The target is a phage head closure protein from Carnobacterium, or possibly one domain of it. The site combines its N-terminal loop with neighboring strands and loops.

Target sequence: MKPRAYEPLNDGLLEYGTIKTVRDANNKIDKTADPFNKVGELFFNFINTRQGDYEQYGGKTQIVDEKVKTYFDNGVQKSHKVRIEGVEYDITAVDPDANRIFMYWYLTKVGEAQYV

The starting design is a helical minibinder of 66 residues: GPSLYTQLNIQNAVEYIKSDSKKKQRLGIKGLKKLKPSEETARYLFKVMGASEELFEKALKKVRAN

Co-folded model of the target and the binder:
């Protein structure tokens, strides 16, 4: 097996996962527990957003705040949240390229993660 | 053998681990922990990407820690 000659993704490691509310013994929300359950981690690059991206993925009620590039991964779902360096995002879309080597993620910022 | 995507991700982790940046080295180890490659696959990819056997053994130790 030879290494593949594809551009490395050097901007860091993103996390994606599910949110599950944590409750204490009294069935109250435990605000001290991180509700984020990591499903996966991927190396990524930030990519500049373009006007067409806003028109296709952002729309009137959603904003695309970040576009990121990863290698292809079939574990991510639009229902997942994404965390990059303490910032949490919703996934507006995930779009594999034509040869399914890379994936482009269109993200809308939700807020700062308090549990970083 | 691993899938193409798994191989590309392992190769990227090796690039991070080979860098002079301690932050990137830690991210590479974190990525490798998640990818969970077989020792055989990881050793081979470290070798063909020009990482020393010594670097591979150090990385493997860190991946298995905790």

Every structure and outcome here comes from computation, with nothing measured in an assay. Each variant is made from the best design so far, the incumbent, and compared with it.

Binder Ala13, in helix 1, rests against target Phe43. What would you expect from A13K? Expect weaker predicted binding, so the starting design remains the incumbent. The variant cannot be placed reliably on the target. A long, charged side chain probably fits poorly where a methyl group meets an aromatic ring.

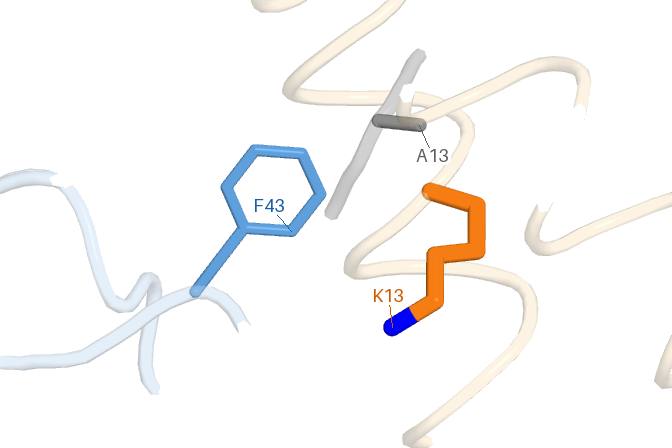
A13K beside target Phe43, with the old side chain in gray, the new one in orange and the target in blue. Each close-up shows one of several predicted models, with close polar atoms joined by dashes; the text goes by what most predictions agree on, which may be fewer bonds.

Binder Lys24, in helix 2, only grazes target Asn10. How does K24H change affinity? Predicted affinity stays about the same, and the change is not kept. Histidine also grazes Asn10, while binder Asn12 loses its hydrogen bond to target Tyr71 and binder Lys34 loses its packing against target Gly40. Neither contact appears to matter much.

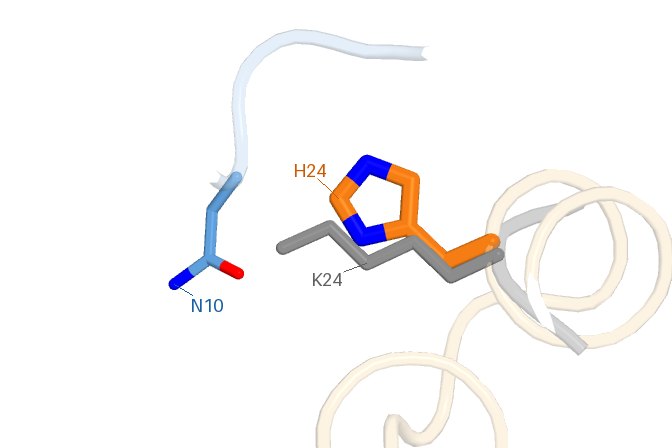
K24H with target Asn10.

Is A13D, which puts a carboxylate in place of the binder's methyl group next to target Phe43, likely to harm binding? Yes, it is predicted to be harmful, and alanine stays. No dependable bound arrangement emerges. Aspartate is short, but it is still bigger than alanine, and burying its charge against a nonpolar ring is probably costly.

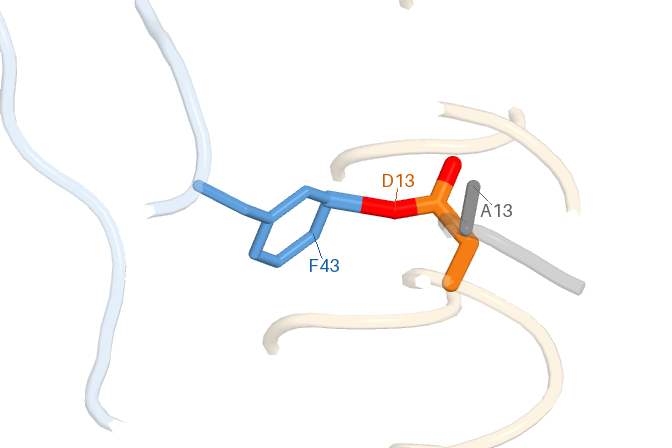
A13D with target Phe43.

Binder Tyr16, in helix 1, lies against target Leu9, Asn10, Gly12 and Phe43, and hydrogen bonds to the backbone of Leu9 and Gly12. Should you expect Y16K to boost binding? No, expect a decline, which leaves the incumbent in place. The variant's position on the target is uncertain. Lysine presumably cannot replace a broad ring that both covers the surface and holds a hydroxyl near the backbone.

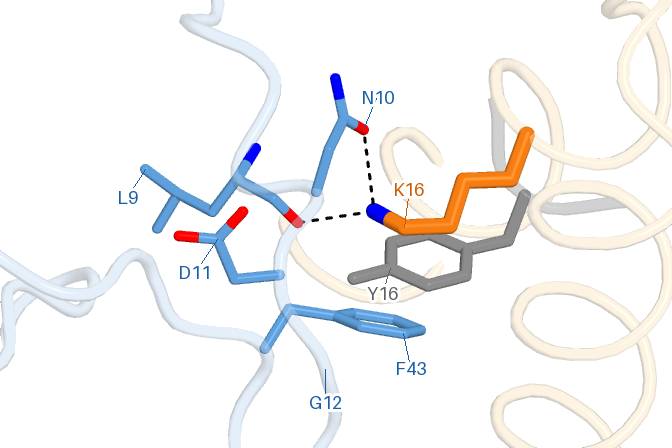
Y16K with target Leu9, Asn10, Asp11, Gly12 and Phe43.

Does A13L, a larger hydrocarbon at the binder's contact with target Phe43, strengthen binding? No, modelled binding gets weaker, and the change is dropped. Again the complex has no trustworthy geometry. Since leucine is uncharged, its result alongside lysine and aspartate suggests a shortage of room.

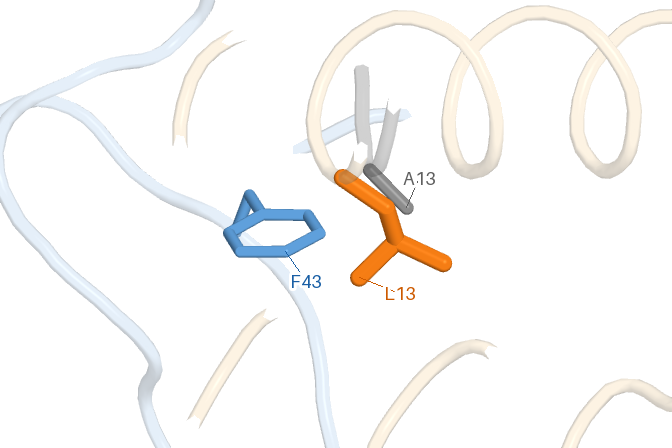
A13L with target Phe43.

Binder Val48, in helix 3, touches target Pro3. What would you expect from V48L? Expect roughly unchanged binding, so valine stays. The variant's placement is unreliable despite the similar outcome, which leaves no contacts to explain the result.

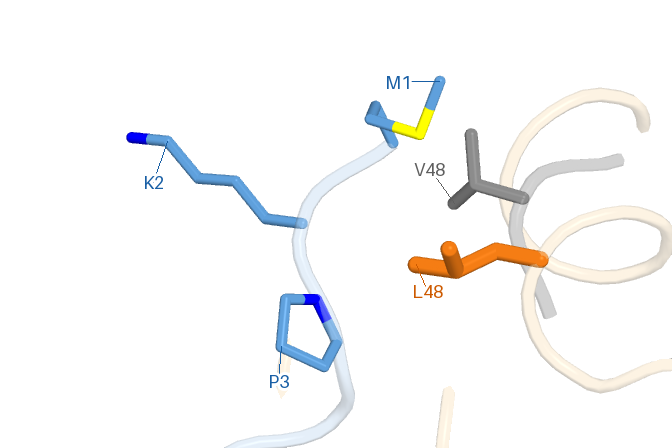
V48L with target Met1, Lys2 and Pro3.

Binder Gln11, in helix 1, sits against target Pro3 and hydrogen bonds to the backbone of target Arg4. How does Q11M change affinity? It raises predicted affinity, and this variant becomes the incumbent.

Met11 lies against target Lys2, Pro3 and Tyr6, and its backbone hydrogen bonds to Tyr6. Binder Leu8, Asn12 and Val48 gain contacts with target Ala5, Leu9 and Lys2, respectively. Binder Leu4 and Leu8 lose touch with target Arg4, and binder Asn12 loses its hydrogen bond to target Tyr71. Flexible, nonpolar methionine probably suits the proline and tyrosine rings better than an amide does, and the loop seems to settle differently around it.

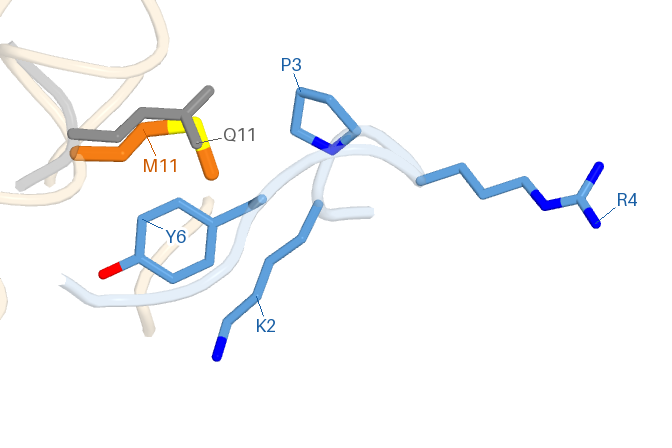
Q11M with target Lys2, Pro3, Arg4 and Tyr6.

Next along helix 1, binder Asn12 contacts target Pro8, Leu9, Phe43 and Tyr71, with a hydrogen bond to the Leu9 backbone. Is N12V likely to be harmful? No, the prediction is a large benefit, and N12V joins Q11M in the incumbent.

Val12 nestles among target Tyr6, Pro8, Leu9 and Phe43. Elsewhere, binder Lys30 gains packing against target Glu41, and binder Glu15 parts from target Pro8. An amide must shed water to enter such nonpolar surroundings, and its hydrogen bond may not repay that cost. Valine offers a similar size with a wholly hydrophobic side chain.

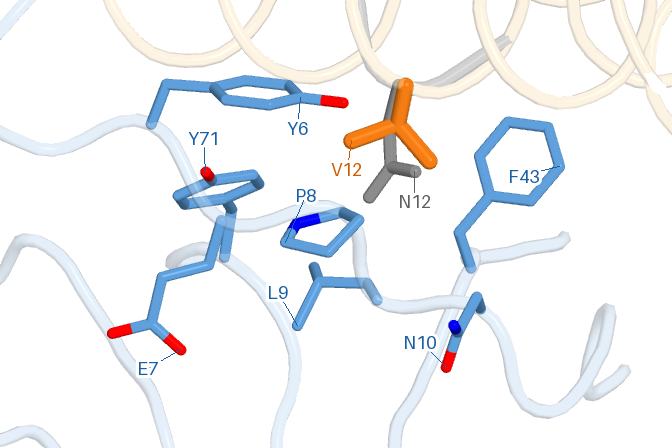
N12V among target residues including Tyr6, Pro8, Leu9, Phe43 and Tyr71.

Binder Lys34, in helix 2, now only skims target Val39, Gly40 and Glu41. Should you expect K34F to boost binding? Yes, a boost is predicted, and the incumbent becomes Q11M+N12V+K34F. Phe34 lies against target Gly40 and Glu41. Glycine has no side chain, so it plausibly leaves a stretch of strand open for a flat ring to cover.

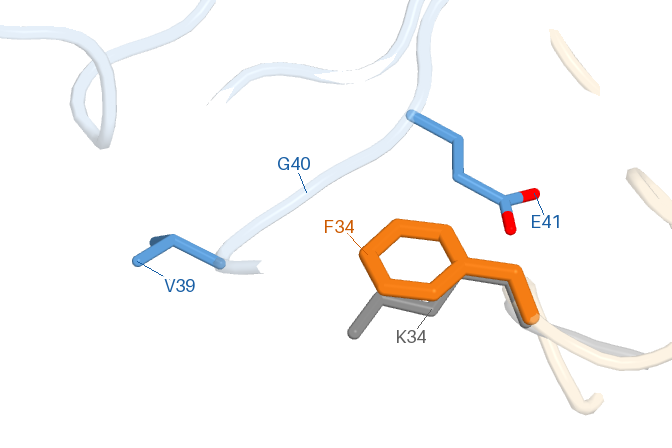
K34F with target Val39, Gly40 and Glu41.

In this incumbent, binder Tyr16 hydrogen bonds to the backbone of target Leu9, Asp11 and Gly12, and still covers Leu9, Asn10, Gly12 and Phe43. Does Y16E strengthen binding? No, computed binding gets far weaker, and tyrosine is retained. The variant finds no well-defined position. Glutamate lacks the ring and cannot ordinarily donate a side-chain hydrogen bond. With both charges faring poorly here, the loss of tyrosine's fit is the likely common cause.

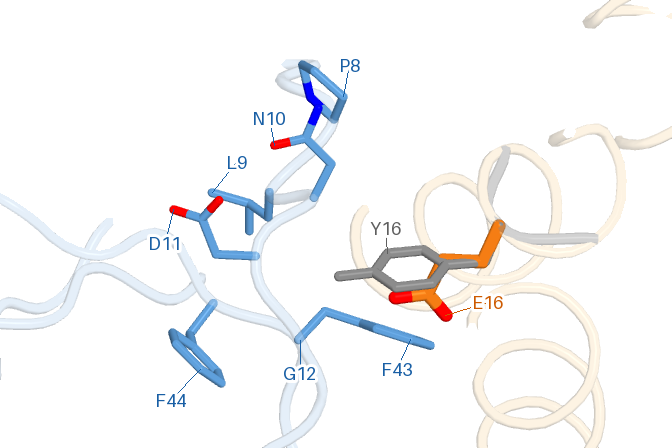
Y16E laid onto the earlier design's pose, with target residues including Leu9, Asn10, Asp11, Gly12 and Phe43.

Binder Ala13 still meets target Phe43, now alongside binder Val12. What would you expect from A13R? Expect much weaker binding, so the incumbent stands. The predicted complex is too uncertain to give contacts. Arginine can stack on aromatic rings when it has space, but here its bulk probably keeps helix 1 from seating.

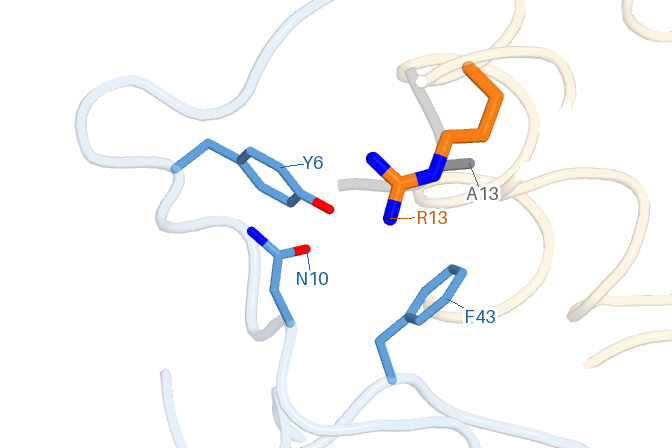
A13R with target Tyr6, Asn10 and Phe43.

Binder Lys23, in helix 2, forms a salt bridge with target Glu85. How does K23N change affinity? It leaves modelled affinity about where it is, and lysine stays. Asn23 makes only glancing contact with Glu85. The bridge apparently adds little, as is common when water competes for both charges.

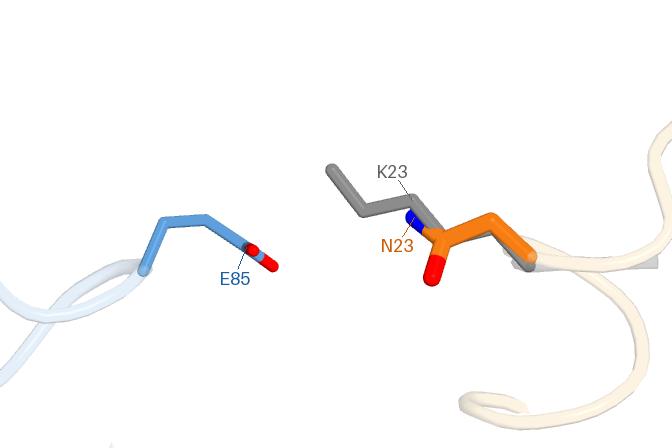
K23N with target Glu85.

Binder Tyr44, in helix 3, contacts target Met1 in the starting design but has no consistent partner in the incumbent. Is Y44W likely to be harmful? No, it is predicted to be neutral, and it is not carried forward. Trp44 also makes no lasting contact, so its larger ring seems to add no useful interface.

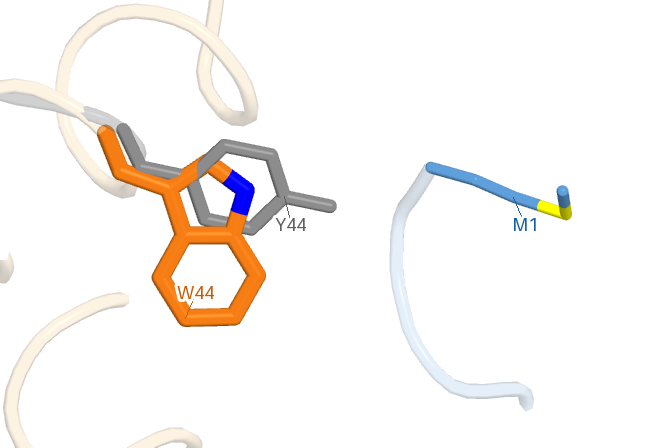
Y44W with target Met1.

Should you expect a boost from Y44D, which swaps the same unengaged binder tyrosine for a small acid? No, expect essentially no change in binding, and the incumbent holds. Asp44 likewise finds no regular partner on the target. Tolerance of both tryptophan and aspartate suggests that this position contributes little to the interface.

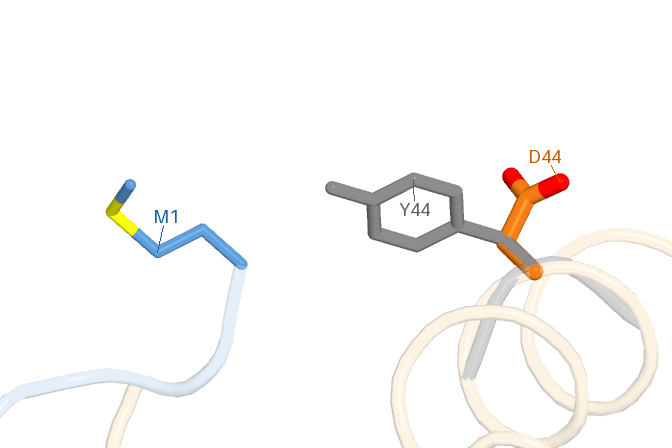
Y44D with target Met1.

Binder Phe34 covers target Gly40 and Glu41. Does F34H strengthen binding? No, predicted binding stays about the same, and phenylalanine remains. His34 keeps both contacts and adds a hydrogen bond to the Glu41 backbone. A flat ring may be what counts, with the new bond offset by the cost of taking a more polar group out of water.

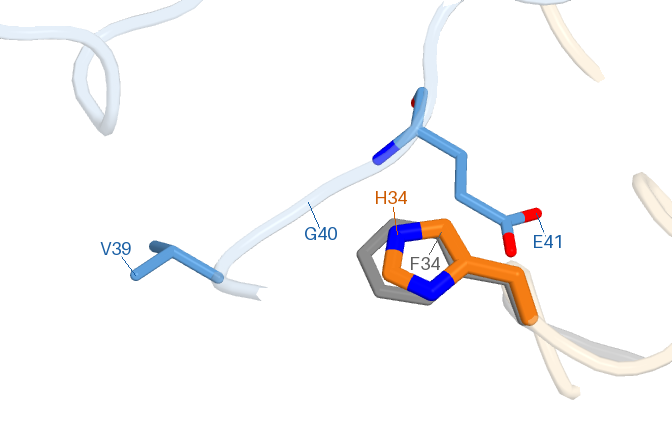
F34H with target Val39, Gly40 and Glu41.

What would you expect from K23Y, which replaces the binder's salt bridge partner for target Glu85 with an aromatic residue? Expect roughly unchanged binding, so the change is set aside. Tyr23 leans on Glu85 and hydrogen bonds to it, and binder Leu27 gains contact with target Gly12. Lysine, asparagine and tyrosine all fare alike, which implies that little depends on how Glu85 is engaged.

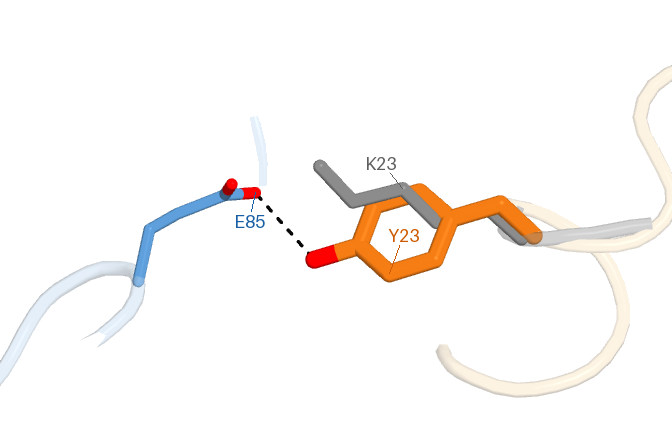
K23Y with target Glu85.

How does A13V, which adds two methyl groups to the binder side chain resting on target Phe43, change affinity? It lowers predicted affinity, and alanine is kept. Val13 still touches Phe43, so the contacts alone do not explain the loss. Even this modest bulk may crowd the interface, in line with the other replacements here, and valine is also less favorable in a helix.

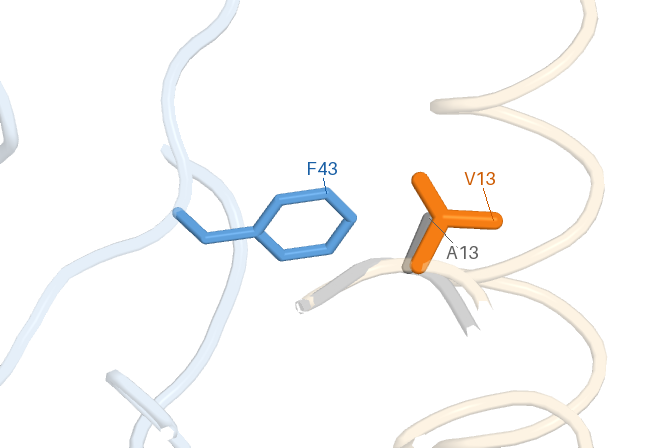
A13V with target Phe43.

Binder Val48 now rests against target Met1 and Lys2. Is V48Y likely to be harmful? No, the computed effect is neutral, and the incumbent stays. Tyr48 contacts Lys2 and hydrogen bonds to its backbone, but no longer packs against Met1, while binder Leu8 loses contact with target Ala5. The gains and losses may simply cancel.

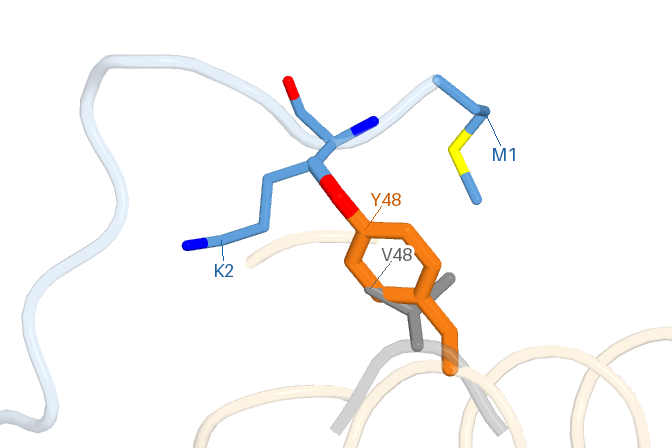
V48Y with target Met1 and Lys2.

The best design overall is Q11M+N12V+K34F, which is predicted to bind far better than the start and has a confidently modelled interface.

Final sequence: GPSLYTQLNIMVAVEYIKSDSKKKQRLGIKGLKFLKPSEETARYLFKVMGASEELFEKALKKVRAN

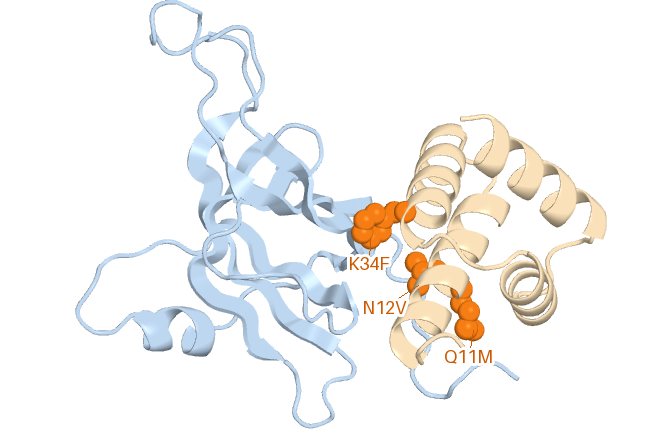
The whole final complex, with the target in pale blue, the binder in pale orange and the side chains that differ from the start as orange spheres.

The predictions favor a binder whose helix 1 presents a close-fitting, largely nonpolar face to the target's N-terminal loop and Phe43. Binder position 11 does well with flexible methionine against target Pro3 and Tyr6. Position 12, the source of the largest gain, favors compact, hydrophobic valine against target Pro8, Leu9 and Phe43. Position 13 favors alanine over every larger residue tried, and position 16 favors tyrosine, with its ring and its hydrogen bonds to the target backbone. In helix 2, position 34 favors a flat ring, phenylalanine or histidine, over target Gly40 and Glu41.

Binder Tyr5, Leu8, Leu27, Lys30 and Met49 also line the interface, though no variant tests them. The changes tried at binder positions 23, 24, 44 and 48 make little predicted difference, even when they add a hydrogen bond. The predictions argue against polar amides at 11 and 12, added bulk at 13, a charged replacement for Tyr16 and lysine at 34.